# Mutating an antibody Fv against a Nocardia acyl carrier protein

The starting design is an antibody Fv that sits against the C-terminal helix and tail of its target, an acyl carrier protein from Nocardia. Every structure and outcome here is computed, not measured.

The target sequence, which may be a single domain of the protein: MTERFTIQTLREILGEHVGVDIAPGELAAADRLTMEELGVDSLAVFEIQSVVQGDFGVTLPAALLEMTGAQVVRYVDRYVNGEAA

The starting design: VH: QVQLQQSGPRLVRPSQTLSLTCAISGDSVNTEGNAWSWIRQSPSRGLEWLGRTEYQQQFFNDYAVSVKSRITVNPDTSRNQFTLQLNSVTPEDTALYYCARTNGKFGGPLFDYWGQGTLVTVSS VL: QSALTQPASVSGSPGQSITISCTGTSSDIGEYDYVTWYQQHPDKAPKVLLYQVDKRPSGVSSRFSGSKSGNTASLTISGLQAEDQADYHCSSEDDNNAVVFGGGTKLTVL

Co-folded model of the target and the binder:
């Protein structure tokens, strides 16, 4: 059974590696807001990509800043746990 | 506006393959992050998710354990549709079948658009 | 794969509030905030009422609200109206990316 990448996982990465703190009660904002709207800048993109690649083996797209939290979560979870058609 | 239009036979014999088609307008089957599911409904089991195809730079499929050995969901980008194939049907597969979209901008199983439903009877 | 547990029926009078429960496990409702509620009138497809436990889509009345505690999600309908008479379904995702539904609840407005 493979551990899923969740919105909580993303919250922890943003707090620990980017310095963007999202309270547990505010996780809905991370779902609907883009990474840029959450305060991620272009330098932080490289750090997030590095962490996700290292921890999950997934290469996040170059357009990460335009992705909402929900889109990032689903993308990573799919590539970790999905079966390609 | 997104619309899902179902087609396919309404009577299928036991041991045969049930095939249904869901044609999409107002969206594309390969819109990044969207997923396309088959769901059925019967009095004895209520709503039952069967499987989906999801586009994330390529198509990924997921199937319910109860039908995984018999089901295939196929996207068709040229016709902008997706299909259900359910092999080796029995009368217990009699149900009202729906296709539905999951909008990838929202987390969780959010089926925001549904087809009109197709009542399929499996009987000799 | 286990189904989510809902009461088979609930009833209420116009103007009252009612609550419909949806109980799963620590591997679905307990672990994830992916509860979606649907309203279904006779001969129609389900319509989304709430997603992610408590979020309302545009056009859904604020009379519908949701919550979750442990492995149980709840839908509350306040100011009950005759048009609320319908079937209500909950859903979640589990550890295997599968979608699980509740058995459905028939709401009768008396």

Numbering runs sequentially along each chain and follows no antibody scheme. CDR-H2 lies along the target from Arg74 to Ala85, with VH Phe60 resting where helix meets tail. VH Glu54, VH Asp62 and VL Glu93 form salt bridges with the target's patch of Arg4, Arg74 and Arg78. CDR-L3 also makes hydrogen bonds in this patch, while CDR-L2 meets target Asp31 and Arg32.

Each step mutates the working design, meaning the best one so far, and is compared with it.

## VL N97Y

Is VL N97Y an upgrade or a downgrade for binding? A predicted upgrade, and it becomes the working design.

In CDR-L3, asparagine hydrogen-bonds to target Arg4, Arg74 and Asp77. Tyrosine bonds to both the side chain and backbone of Asp77, and lies against target Arg4, Arg74, Arg78 and Asn81. An aromatic ring suits the long, flat-tipped side chain of arginine, so the gain plausibly comes from adding packing while keeping a polar group. Elsewhere, VH Gln58 picks up target Tyr79 and VH Gln56 slips off Arg78.

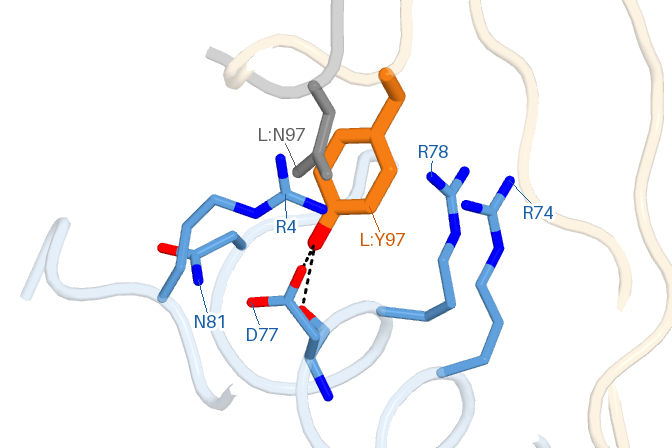
VL N97Y, with the old side chain in gray, the new one in orange, and target Arg4, Arg74, Asp77, Arg78 and Asn81 in blue. Dashes in these pictures mark polar contacts in a single prediction; the text goes by what most predictions agree on, which may be fewer bonds.

## VH N61S

Does the VH N61S variant hold the target more tightly? Seemingly not; its predicted grip loosens, so asparagine stays.

This CDR-H2 asparagine touches target Ala85 and shares a backbone hydrogen bond with target Glu83. The serine variant cannot be placed reliably on the target. Serine could in principle make the same backbone bond, so the cause remains unclear.

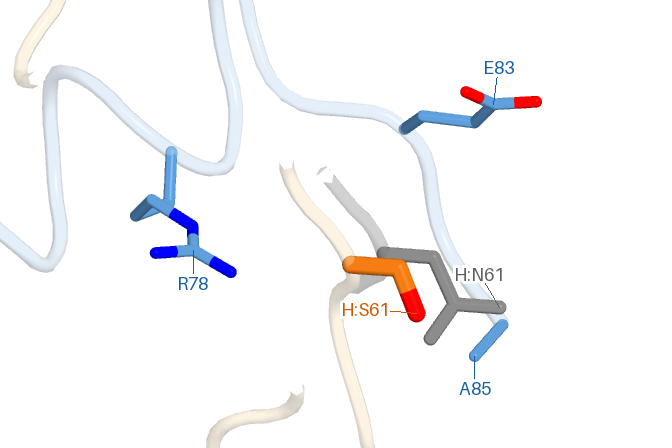
VH N61S near target Arg78, Glu83 and Ala85.

## VH Q56H

Should VH Q56H improve, impair or maintain binding? It is predicted to improve it, and is carried forward.

Glutamine at this CDR-H2 position rests on target Tyr75 and makes a backbone hydrogen bond to target Tyr79. Histidine keeps both and also presses against target Arg74 and Arg78, suggesting that a compact, polar ring fits this face of the helix. The gain comes even though VH Glu54 loses its packing against Arg78 and VH Asn61 loses its backbone bond with target Glu83.

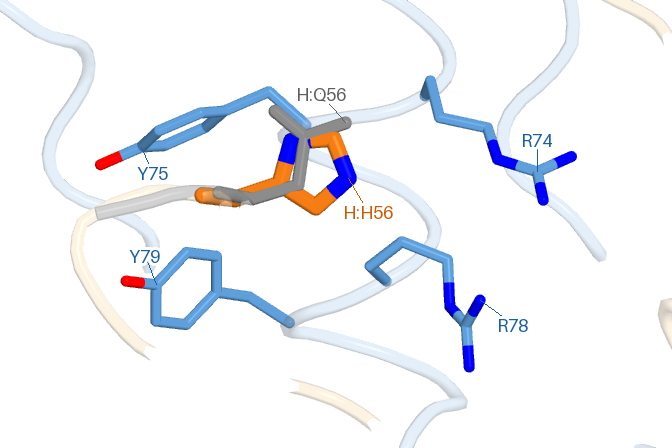
VH Q56H beside target Arg74, Tyr75, Arg78 and Tyr79.

## VH E32T and VH F106T

Do VH E32T and VH F106T together make a better binder? No, a far worse one by prediction, and neither is kept.

VH Glu32 in CDR-H1 only grazes target Gln71 and Tyr75, and VH Phe106 in CDR-H3 just reaches target Ala70. With both threonines, no dependable binding pose emerges. Such light contacts do not explain so large a loss, and the blame cannot be assigned to either mutation alone.

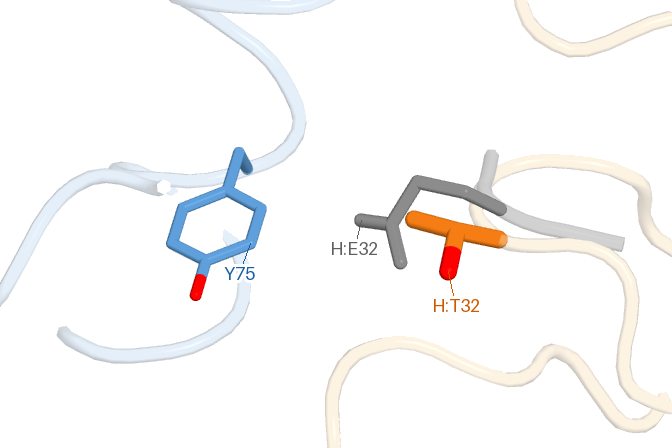
VH E32T near target Tyr75, with the variant overlaid on the earlier design's pose.

## VH H56M

Is VH H56M an upgrade or a downgrade? A computed downgrade, so histidine remains.

Methionine touches the same target residues, Arg74, Tyr75 and Arg78, and preserves the backbone bond to Tyr79. The visible loss is elsewhere, as VL Tyr97 comes away from target Arg4. A rigid, polar ring may fit better than a flexible chain, but the local contacts do not separate the two.

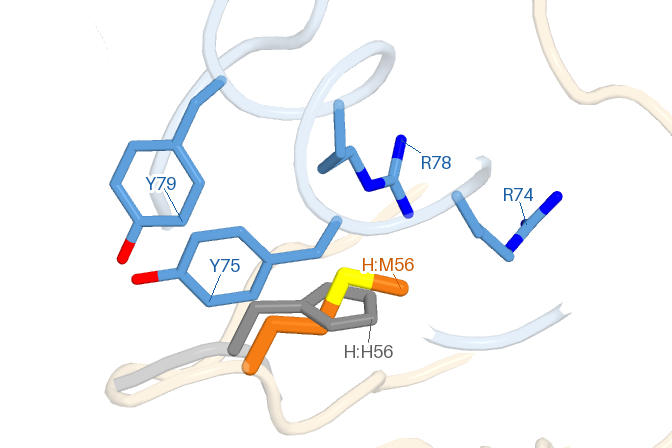
VH H56M beside target Arg74, Tyr75, Arg78 and Tyr79.

## VH G107H

Does VH G107H tighten the hold on the target? Seemingly not; the modelled grip stays similar, and the working design keeps glycine.

Glycine in CDR-H3 only brushes target Ala70. Histidine reaches target Asp31, Ala70 and Val73, and hydrogen-bonds to Asp31. Extra contacts need not bring a net gain: burying polar groups or giving up glycine's backbone freedom may offset them.

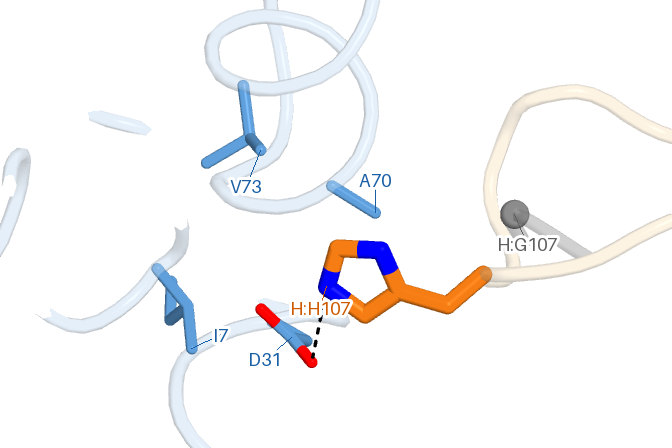
VH G107H among target Ile7, Asp31, Ala70 and Val73.

## VH E32L

Is VH E32L likely to improve, impair or maintain binding? The prediction is an improvement, and leucine joins the working design.

Where glutamate skimmed target Gln71 and Tyr75, leucine settles against target Met67 and Tyr75. VH Lys105 also gains contact with target Thr68. Methionine and tyrosine offer a largely nonpolar surface, which probably suits leucine better than a charged group that prefers water.

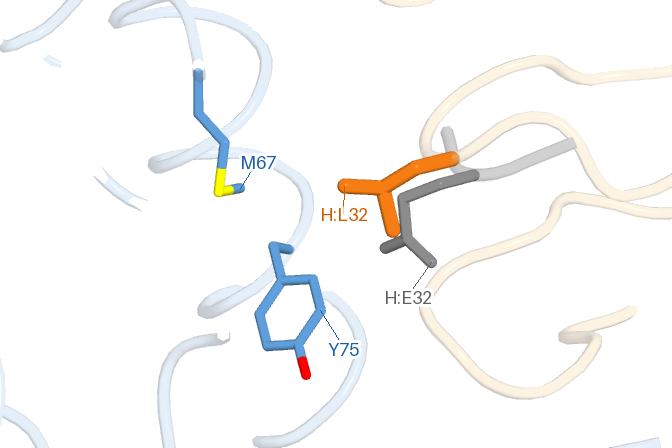
VH E32L next to target Met67 and Tyr75.

## VH F60L

Does VH F60L make this a better binder? No, it is predicted to be much worse, and is dropped.

Phenylalanine in CDR-H2 spans target Arg78, Tyr79, Gly82, Glu83 and Ala84, whereas leucine reaches only Arg78. VH His56 also loses its bond to Tyr79, and VL Tyr32 and Tyr97 lose contacts with target Arg4. New contacts from VH Gln57 to Tyr79 and from VH Lys105 to target Thr68 do not compensate. Hydrophobicity alone seems insufficient here without the breadth of the ring.

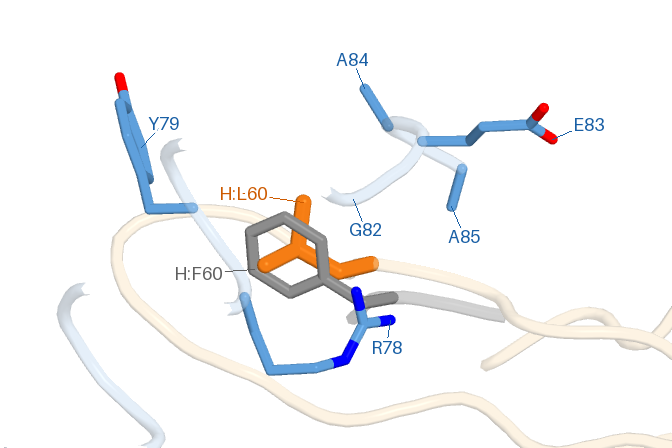
VH F60L with target Arg78, Tyr79 and Gly82 through Ala85.

## VH Q58L and VL D95W

Is the pairing of VH Q58L and VL D95W an upgrade or a downgrade? An upgrade in predicted binding, and both are carried forward.

In CDR-H2, leucine keeps glutamine's contact with target Tyr79 and adds target Ala84. In CDR-L3, tryptophan retains aspartate's backbone hydrogen bond to target Arg4 and also lies against that residue, possibly forming a cation–π interaction. VH Lys105 gains a backbone bond to target Thr68 as well. Either mutation could be helping, and this step cannot tell them apart.

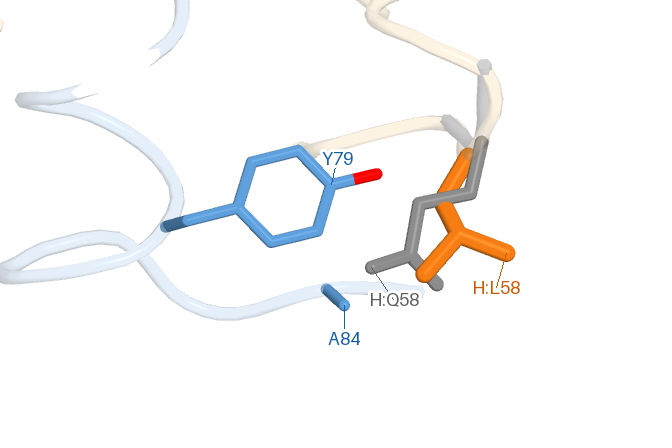
VH Q58L beside target Tyr79 and Ala84.

## VH F60D

Does the VH F60D variant hold on more tightly? Seemingly not; its predicted grip loosens sharply, and phenylalanine stays.

Aspartate replaces the ring that covers target Arg78, Tyr79 and the tail with a small, charged group, and the variant has no trustworthy pose. An acid near Arg78 might look attractive, but as with leucine, losing the broad aromatic surface is the likely problem.

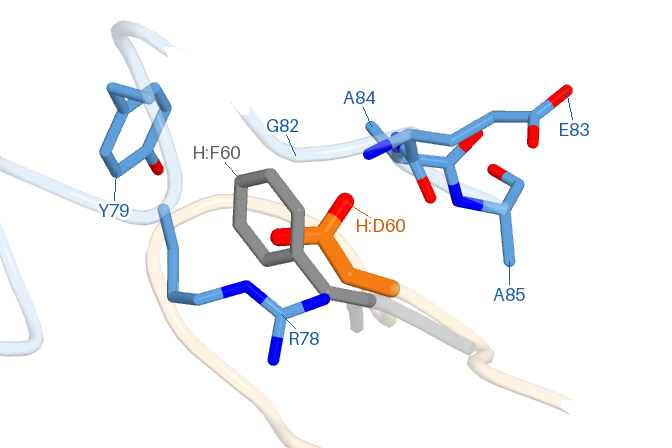
VH F60D overlaid on the earlier design's pose, with target Arg78, Tyr79 and Gly82 through Ala85.

## VL A98V

Will VL A98V improve, impair or maintain binding? It is expected to maintain it, and is not adopted.

Although this CDR-L3 position is next to VL Tyr97, neither alanine nor valine makes lasting contact with the target. The added bulk apparently has nothing there to engage.

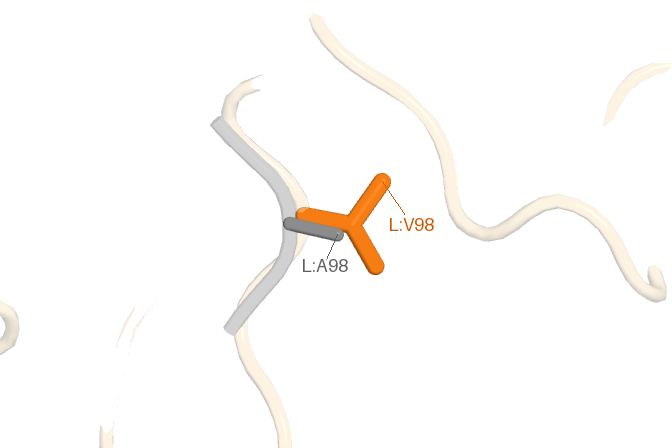
VL A98V, with no target residue close enough to be drawn.

## VL Y34K

Does VL Y34K make a better binder? No, it is computed to be about the same, and tyrosine is retained.

This CDR-L1 tyrosine touches target Asp31 and hydrogen-bonds to it. Lysine gives up both interactions and puts a positive charge near target Arg74. That looks unfavorable, so the contacts do not explain the tolerance, though the bond to Asp31 may simply contribute little.

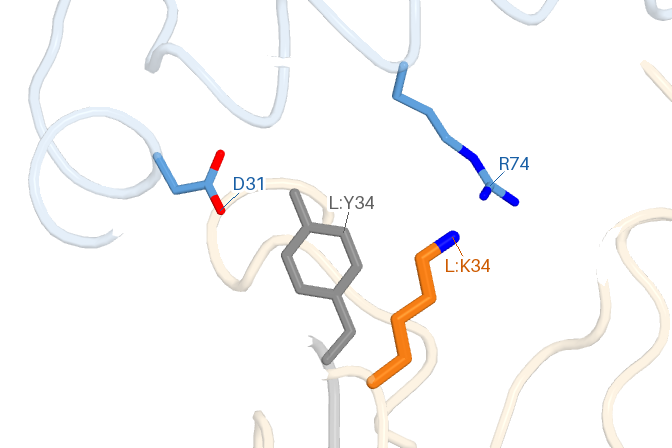
VL Y34K near target Asp31 and Arg74.

## VL Y32W

Is VL Y32W an upgrade or a downgrade? Neither; the prediction is a sideways move, leaving the working design unchanged.

Tyrosine in CDR-L1 hydrogen-bonds to target Arg4, while tryptophan leans against it. Either the two interactions are worth about the same or this position matters little.

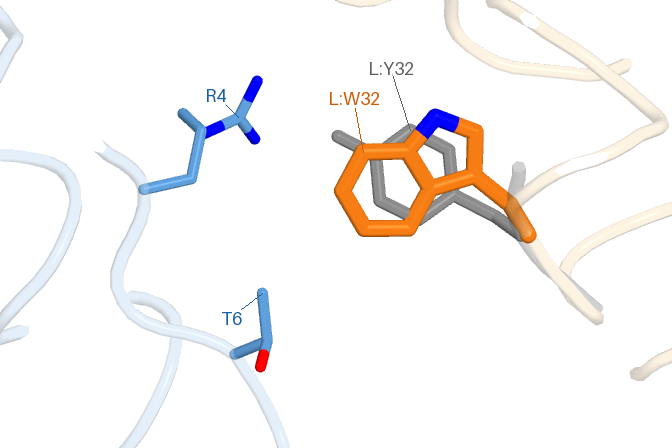
VL Y32W beside target Arg4 and Thr6.

## VL Y97N

Does VL Y97N, a return to the starting residue, tighten the hold? Seemingly not; the modelled grip becomes far looser, so tyrosine stays.

Asparagine manages only a hydrogen bond to target Arg74. Gone are tyrosine's bonds to target Asp77 and its packing against target Arg4, Arg74, Arg78 and Asn81. VL Tyr34 also loses its bond to target Asp31. The ring appears to remain important even with the other mutations in place.

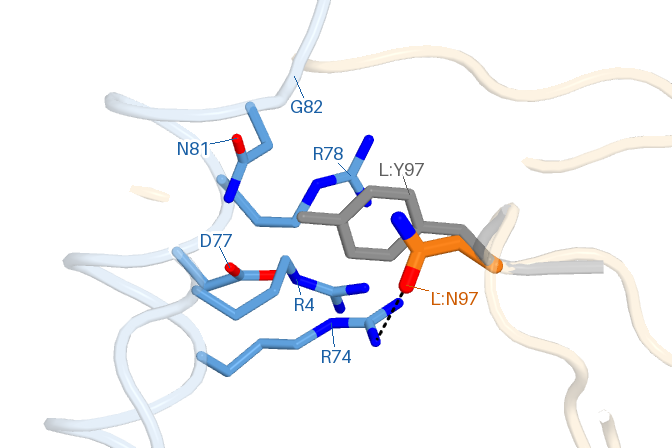
VL Y97N among target Arg4, Arg74, Asp77, Arg78, Asn81 and Gly82.

## VL E93Y

Should VL E93Y improve, impair or maintain binding? It is predicted to impair it severely, and is set aside.

Glutamate in CDR-L3 forms a salt bridge with target Arg74, while tyrosine finds no stable contact. VL Tyr97 also loses its packing against target Arg4 and a bond to target Asp77, and VH Lys105 no longer rests on target Thr68. Gains from VH Glu54 to target Arg78 and from VL Asn96 to Arg4 fall short. The acid probably both balances Arg74's charge and helps keep its neighbors in position.

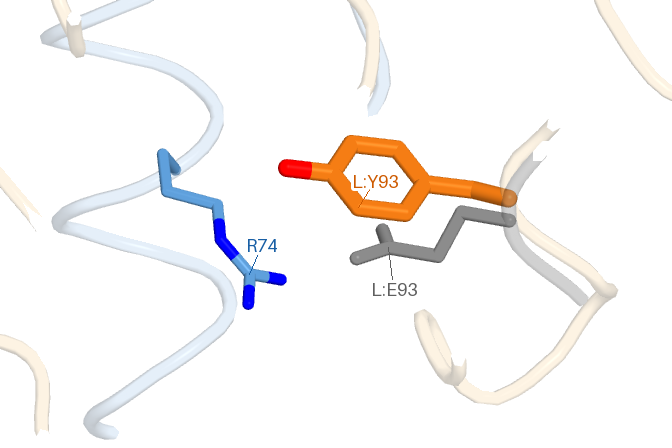
VL E93Y near target Arg74.

## VL Y97M

Does VL Y97M make this a better binder? No, a far worse one in the predictions, and it is not kept.

Methionine touches target Asp77 and Arg78 but misses Arg4, Arg74 and Asn81, and makes neither of tyrosine's hydrogen bonds to Asp77. Asparagine offers polarity and methionine offers nonpolar bulk, but this site seems to want a ring and a hydrogen-bond donor together.

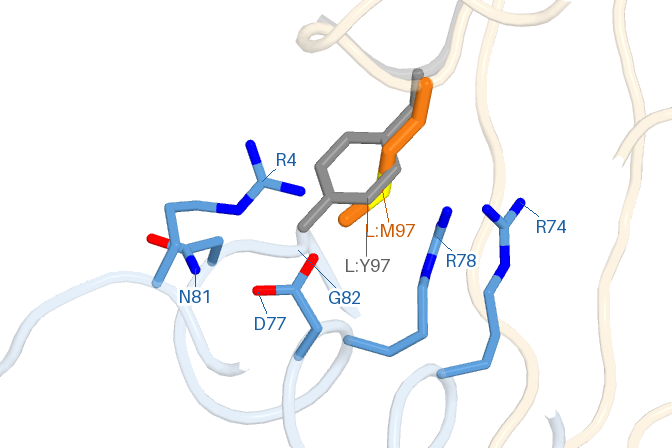
VL Y97M among target Arg4, Arg74, Asp77, Arg78, Asn81 and Gly82.

## VL Y32V

Is VL Y32V an upgrade or a downgrade? Neither; predicted binding holds about level, and tyrosine remains.

Valine loses the hydrogen bond to target Arg4 and makes no consistent contact of its own. A close approach between the positive charges of VL Lys55 and target Arg32 also disappears. With tyrosine, tryptophan and valine faring alike, this CDR-L1 position probably carries little of the interface.

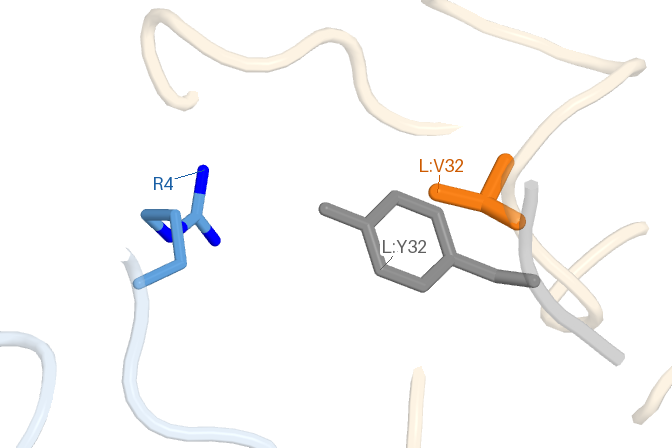
VL Y32V near target Arg4.

## The final design and what the target wants

The best design overall carries VH E32L, Q56H and Q58L with VL D95W and N97Y. Its interface is modelled with confidence, and its predicted binding is far better than that of the starting design.

Its sequence: VH: QVQLQQSGPRLVRPSQTLSLTCAISGDSVNTLGNAWSWIRQSPSRGLEWLGRTEYHQLFFNDYAVSVKSRITVNPDTSRNQFTLQLNSVTPEDTALYYCARTNGKFGGPLFDYWGQGTLVTVSS VL: QSALTQPASVSGSPGQSITISCTGTSSDIGEYDYVTWYQQHPDKAPKVLLYQVDKRPSGVSSRFSGSKSGNTASLTISGLQAEDQADYHCSSEDWNYAVVFGGGTKLTVL

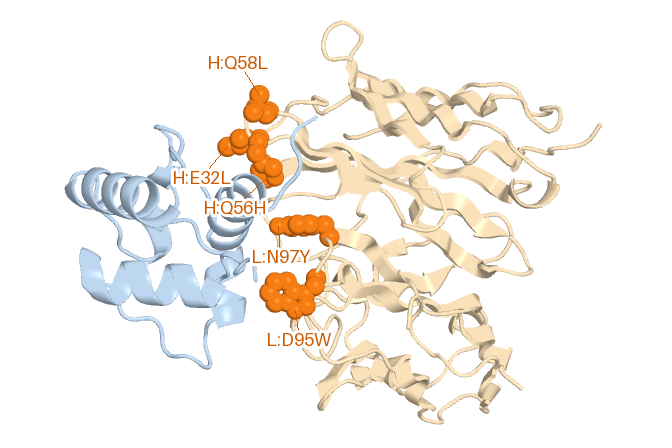
The final complex, with the target in pale blue, the binder in pale orange and side chains that differ from the start as orange spheres.

The predictions favor rings against the target's arginine-rich C-terminal helix. VL 97 does best with tyrosine, which sits among the arginines and bonds to target Asp77. VH 60 does best with phenylalanine, which spans helix and tail, and VH 56 prefers histidine to glutamine or methionine. Alongside these rings, the predictions favor keeping the acid at VL 93 paired with target Arg74.

Around that core, they favor leucine at VH 32 against target Met67 and Tyr75. Leucine at VH 58 and tryptophan at VL 95 are favored as a pair, with their separate shares unknown. The mutations tried at VL 32, VL 34, VL 98 and VH 107 make little predicted difference.

The changes to avoid, on these predictions, are removing the ring at VH 60 or VL 97, trading the VL 93 salt bridge for aromatic bulk, placing serine at VH 61, and putting threonine at VH 32 and VH 106 together.